# Antibody design against a helical face of a spore coat protein

The target, a spore coat protein from Bacillota, presents a helical surface where small hydrophobic patches alternate with amides and charges. A binder must cover the patches while replacing the hydrogen bonds that nearby polar groups make with water.

Target sequence: MNNQGLAIHEKAELHEMLVFKTNCLNKSQVAQNMVQDTQLKSLLQQDVQASKQSITTLQGLLNQ

Starting antibody Fv: VH: QVQLVQSGAEVKKPGASVKVSCKVSGYTVGNLYTHWVRQAPGKGLEWMGGFYSDVNVEIYAQKFQGRVTMTEDTSTDTAYMELSSLRSEDTAVYYCATPDGESGSIFTMDPWGRGTLVTVSS VL: QSALTQPPSASGSPGQSVTISCTGTSSDIGGYSYVSWYQQHPGKAPKLMIYEDSKRPSGVPDRFSGSKSGNTASLTVSGLQAEDEADYYCSSYDFHVPRYVFGTGTKVTVL

Numbering runs sequentially along each chain. All structures and outcomes come from comparing computed models, not from measurement. Each mutant is judged against the reference, the best design so far.

## 1. Heavy-chain V29T and Y52L

V29 rests against target N33. Y52 covers target T22, L25 and N26 and hydrogen-bonds to Q29. This mutant is one to drop, with far worse predicted binding. It has no reliable pose, so its contacts are unknown. Leucine lacks tyrosine's ring and hydroxyl, a plausible cost, though V29T may contribute.

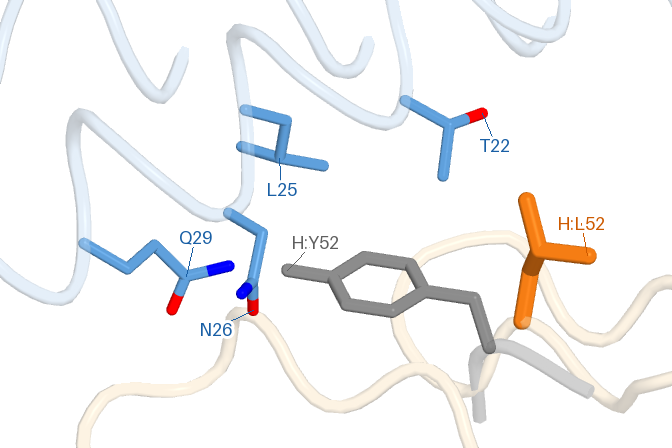
Heavy-chain Y52L, overlaid on the earlier pose beside target T22, L25, N26 and Q29, with the old side chain gray, the new orange and target residues blue. Here and below, any dashes link polar atoms that lie close in one sampled model; the description keeps to bonds found in a majority of the models.

## 2. Heavy-chain Y52T and E102R

Y52 lies across target T22, L25, N26 and Q29, while E102 grazes V30 and M34. Think of this pair as a predicted downgrade. Again the pose is uncertain. Threonine's hydroxyl probably cannot reach as far as tyrosine's, but the charge reversal could also matter.

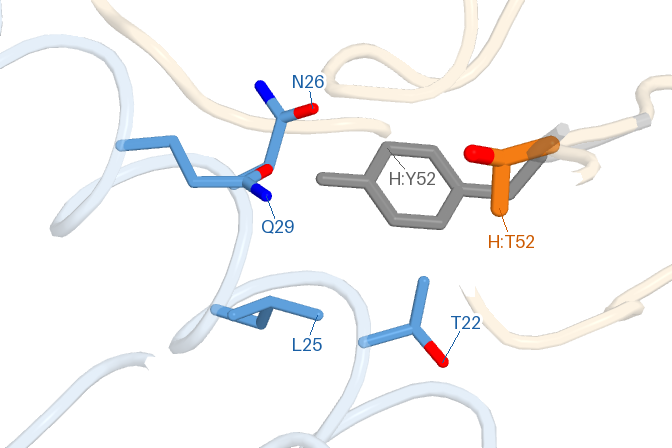
Heavy-chain Y52T with target T22, L25, N26 and Q29.

## 3. Heavy-chain N31Q and light-chain S33N

Neither original residue touches the target consistently. Predicted affinity increases, and both mutations enter the reference. Heavy-chain Q31 packs against target Q29 and hydrogen-bonds to it through its own backbone, while light-chain N33 makes no lasting contact. Heavy-chain D54 and P99 gain packing on target K52 and N26, respectively, although heavy-chain N56 loses its bond to target Q59. Glutamine's extra methylene may supply useful reach, but the mutations are not tested apart.

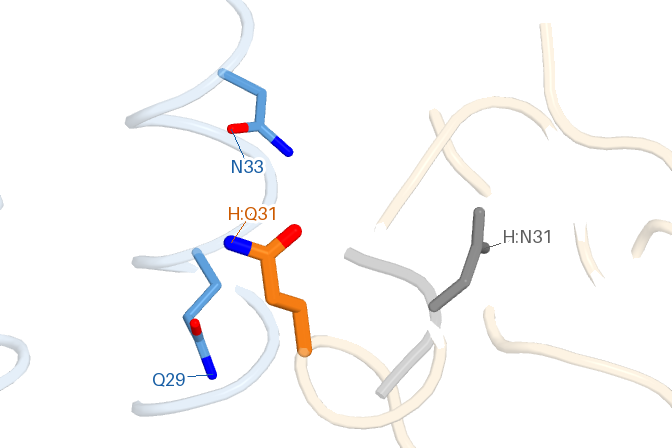
Heavy-chain N31Q with target Q29 and N33, the old binder overlaid on the new pose.

## 4. Heavy-chain Y52W and G101R

Y52 combines broad packing with its bond to target Q29; G101 only brushes target V30 and M34. The mutant is a discard, expected to bind far worse. W52 still covers target T22, L25 and N26, but the Q29 bond disappears, as does the one from heavy-chain D54. R101 merely skims target V30. An aromatic ring alone may be insufficient, and arginine may suit the hydrophobic patch poorly.

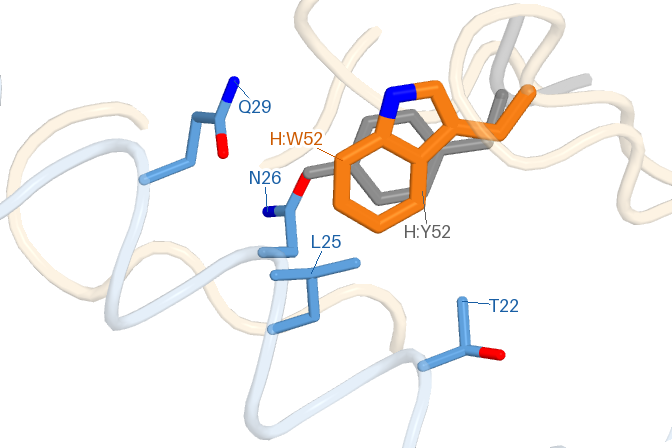
Heavy-chain Y52W with target T22, L25, N26 and Q29.

## 5. Heavy-chain I59V and I106L

I59 grazes target V19. I106, in CDR-H3, sits against target T22, N23 and N26, with its backbone bonded to N23. These mutations amount to a large downgrade in predicted binding. No dependable pose emerges. Shifting the side-chain branch at 106 may spoil a close fit, though I59V cannot be excluded.

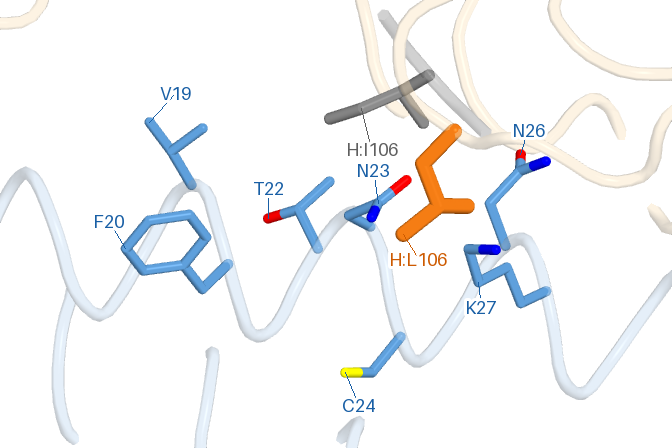
Heavy-chain I106L, overlaid on the earlier pose beside target V19, F20, T22, N23, C24, N26 and K27.

## 6. Heavy-chain S103T and S105L

The S103 backbone hydrogen-bonds to target K27, and S105 lightly touches N23 and K27. Modelled affinity decreases. L105 packs against target K27, but T103 loses the bond to it, and heavy-chain Q31 loses its bond to target Q29. Added bulk may displace the loop's backbone at a cost that new packing cannot repay.

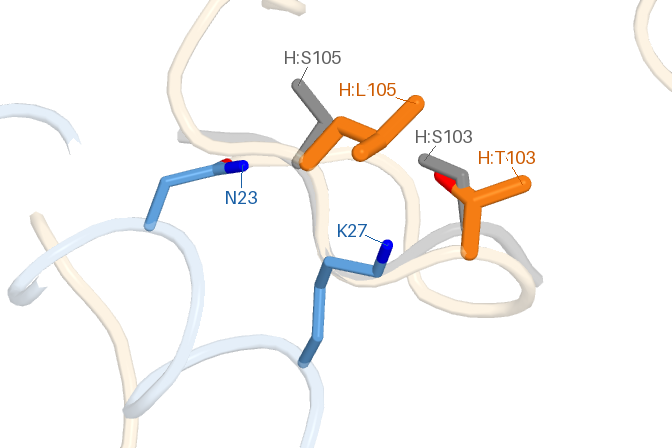
Heavy-chain S105L and S103T with target N23 and K27.

## 7. Heavy-chain Q31N and L32P

Q31 packs against and bonds to target Q29; L32 makes glancing contact with target N26 and V30. This mutant is dropped, its predicted binding much poorer. The pose is unresolved. Asparagine shortens the reach, and proline removes a backbone hydrogen-bond donor and constrains CDR-H1, so either could be responsible.

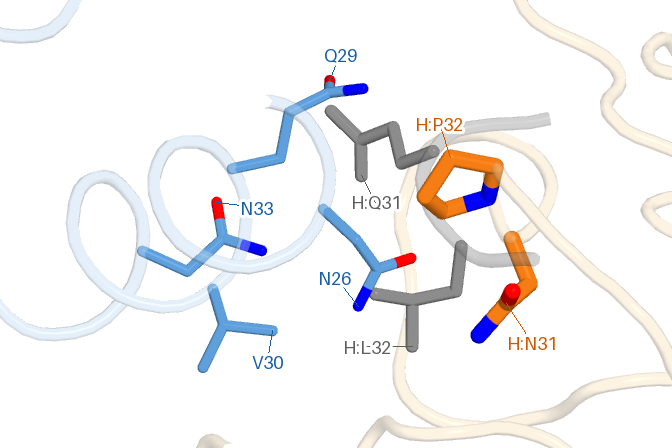
Heavy-chain Q31N and L32P, overlaid on the earlier pose beside target N26, Q29, V30 and N33.

## 8. Heavy-chain G101F and light-chain G31R

Heavy-chain G101 scarcely reaches target V30 and M34, and light-chain G31 has no regular contact. Think of the pair as a predicted upgrade; both join the reference. F101 packs on target V30, and R31 forms a salt bridge with target E16. Heavy-chain Q31 trades its backbone bond to target Q29 for a bond to target N33, which heavy-chain Y27 also bonds to. A hydrophobic ring suits valine and a positive charge suits glutamate, so both mutations plausibly help, in unknown proportions.

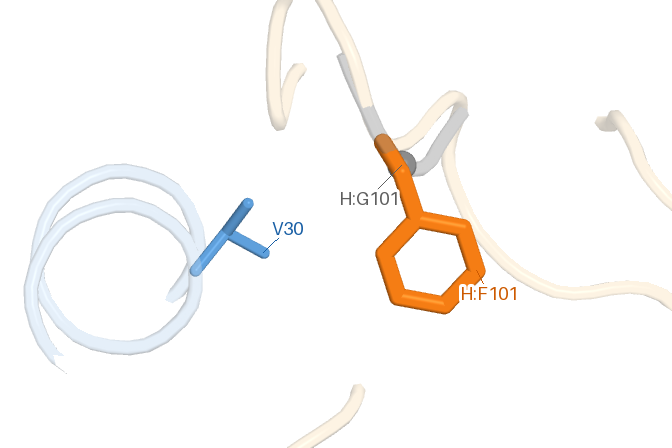
Heavy-chain G101F with target V30.

## 9. Heavy-chain Y33F and light-chain P98K

Y33 packs on target T22 and bonds to N26 through its backbone, while P98 leans on target H15. Computed affinity holds about level, and the reference stands. Both replacements keep these contacts, suggesting that neither the hydroxyl nor the proline ring is essential. Small gains in packing elsewhere accompany loss of the bond between heavy-chain Q31 and target N33.

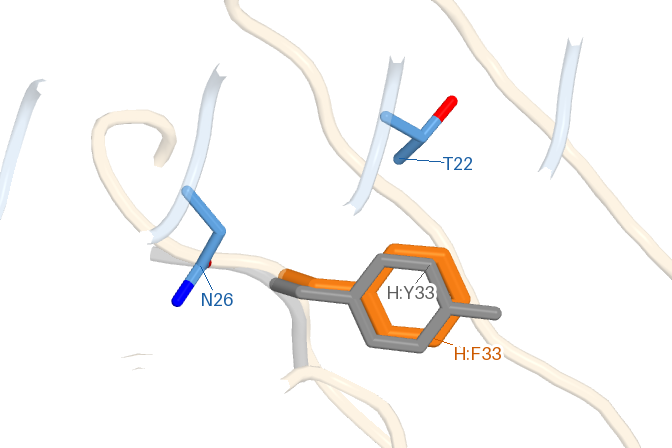
Heavy-chain Y33F with target T22 and N26.

## 10. Heavy-chain N56D and light-chain P98K

N56 now just brushes target Q59, and P98 contacts target H15. The mutant brings no clear gain or loss in predicted binding and is not retained. D56 stays peripheral and K98 still meets target H15, so both positions appear to tolerate a charge.

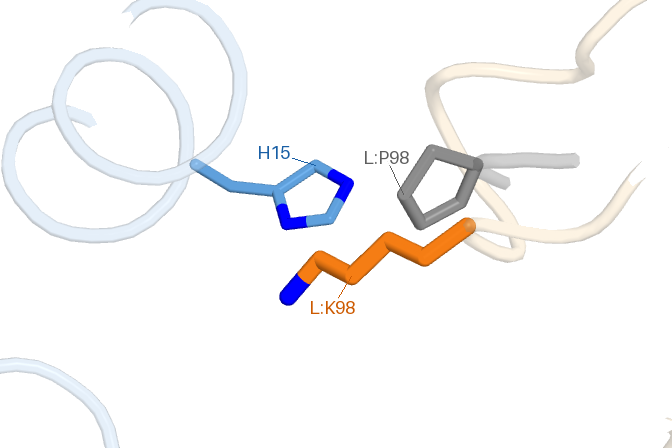
Light-chain P98K with target H15.

## 11. Heavy-chain Y52N and N56D

Besides its packing, Y52 now bonds to both target Q29 and the backbone of target N26. N56 grazes target Q59. Count this pair as a downgrade in modelled binding. N52 only skims target L25 and Q29, and heavy-chain Y27 and Q31 lose their hold on target N33, although the D56 backbone bonds to Q59. Since N56D is tolerated in mutant 10, the likelier cause is asparagine's inability to fill tyrosine's space.

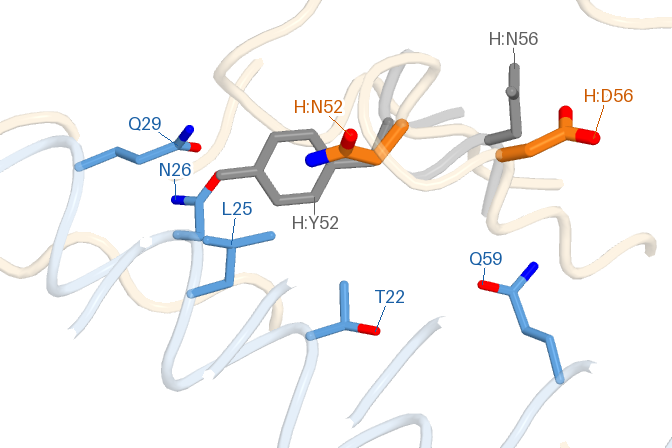
Heavy-chain Y52N and N56D with target T22, L25, N26, Q29 and Q59.

## 12. Heavy-chain Q31N and light-chain N33S

Heavy-chain Q31 packs on target Q29 and bonds to target N33; light-chain N33 has no stable contact. Predicted affinity falls sharply. Neither restored residue engages the target. Heavy-chain Y33 and Y52 lose bonds to target N26, and heavy-chain F101 slips off target V30. This mirrors mutant 3 and suggests that glutamine's length helps seat the interface, though an indirect light-chain effect remains possible.

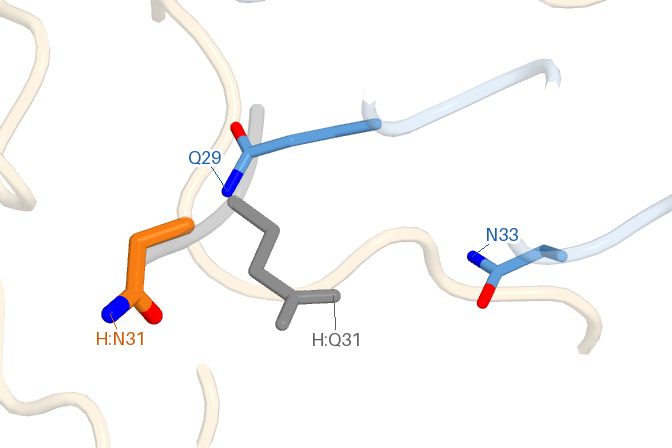
Heavy-chain Q31N with target Q29 and N33.

## 13. Heavy-chain F101M and light-chain Y34M

F101 covers target V30, and Y34 lies against target F20. The mutant is predicted to bind about equally well, leaving the reference unchanged. Each methionine preserves its predecessor's contact, implying that these patches need hydrophobic bulk more than aromaticity.

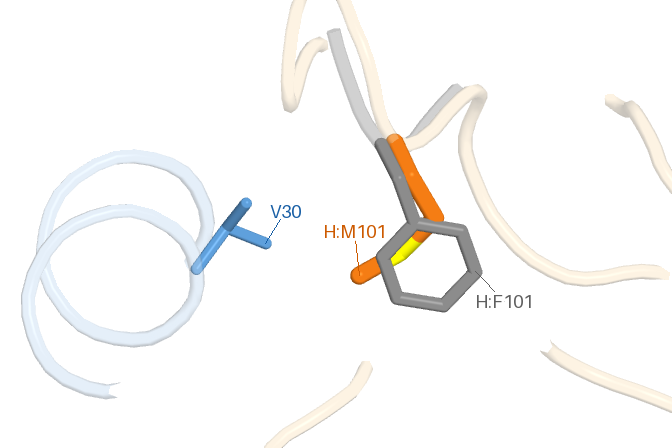
Heavy-chain F101M with target V30.

## 14. Heavy-chain D54E and S103N

D54 bonds to target Q29 while packing against and salt-bridging K52. The S103 backbone bonds to target K27. Read this pair as a predicted step down. E54 keeps target K52 but loses Q29, whereas N103 retains its bond. Heavy-chain Q31, Y52 and F101 each shed a contact too. Aspartate's shorter length may be what lets it serve both partners, though S103N could share the blame.

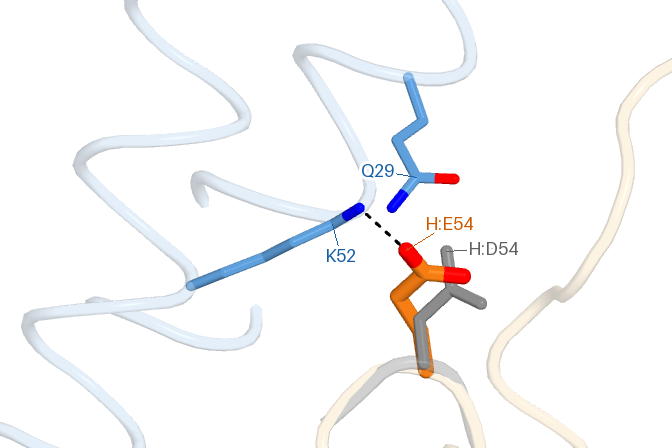
Heavy-chain D54E with target Q29 and K52.

## 15. Heavy-chain Y52T and D54L

Y52 spans target T22, L25 and N26, D54 pairs with target K52, and both bond to target Q29. Expected affinity drops steeply. T52 hardly reaches target T22. L54 packs on target L25, Q29 and K52 but cannot hydrogen-bond or pair charges through its side chain, and heavy-chain Q31 loses its contacts. Hydrophobic packing apparently cannot replace this polar network.

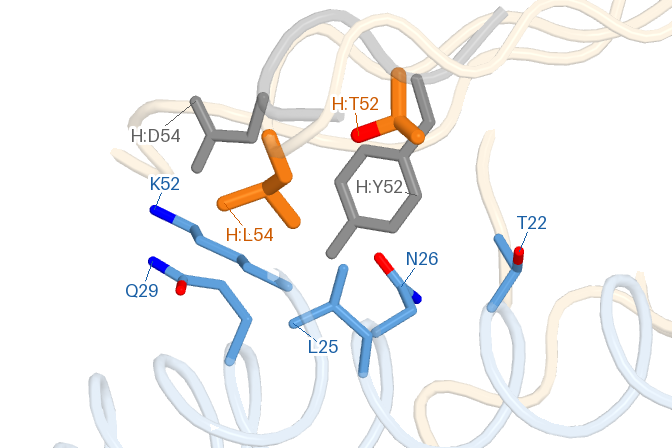
Heavy-chain D54L and Y52T with target T22, L25, N26, Q29 and K52.

## What this target favors

The best design is mutant 8, carrying heavy-chain N31Q and G101F with light-chain G31R and S33N. It is predicted to bind far better than the start, with moderate confidence in the modelled interface.

Final sequence: VH: QVQLVQSGAEVKKPGASVKVSCKVSGYTVGQLYTHWVRQAPGKGLEWMGGFYSDVNVEIYAQKFQGRVTMTEDTSTDTAYMELSSLRSEDTAVYYCATPDFESGSIFTMDPWGRGTLVTVSS VL: QSALTQPPSASGSPGQSVTISCTGTSSDIGRYNYVSWYQQHPGKAPKLMIYEDSKRPSGVPDRFSGSKSGNTASLTVSGLQAEDEADYYCSSYDFHVPRYVFGTGTKVTVL

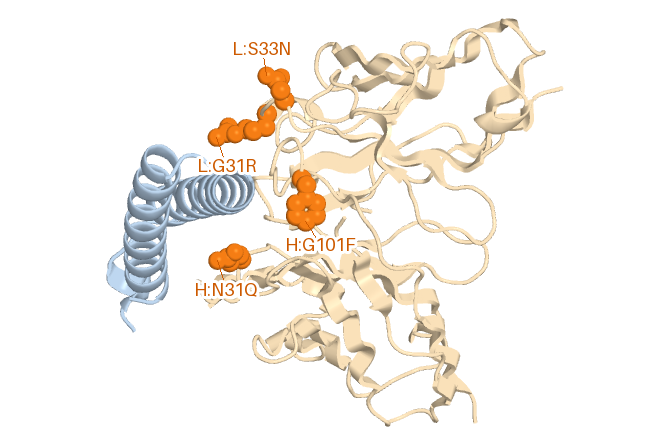
The final complex, with the target pale blue, the binder pale orange and side chains that differ from the start shown as orange spheres.

The predictions favor a heavy-chain core around target T22, L25, N26 and Q29. Tyrosine at 52 supplies both a broad ring and hydrogen bonds, aspartate at 54 links target Q29 and K52, and glutamine at 31 reaches target Q29 and N33. Heavy-chain I106 and the backbone of residues 103 to 106 hold target N23, N26 and K27.

Around that core, the models favor phenylalanine or methionine at heavy-chain 101 against target V30, tyrosine or methionine at light-chain 34 against target F20, and arginine at light-chain 31 beside target E16. Heavy-chain 33 accepts phenylalanine, and heavy-chain 56 and light-chain 98 tolerate the charges tried.

They disfavor replacing heavy-chain Y52, D54 or I106, shortening heavy-chain Q31, and enlarging both heavy-chain S103 and S105. Because every mutant carries two mutations, these single-position preferences remain inferences.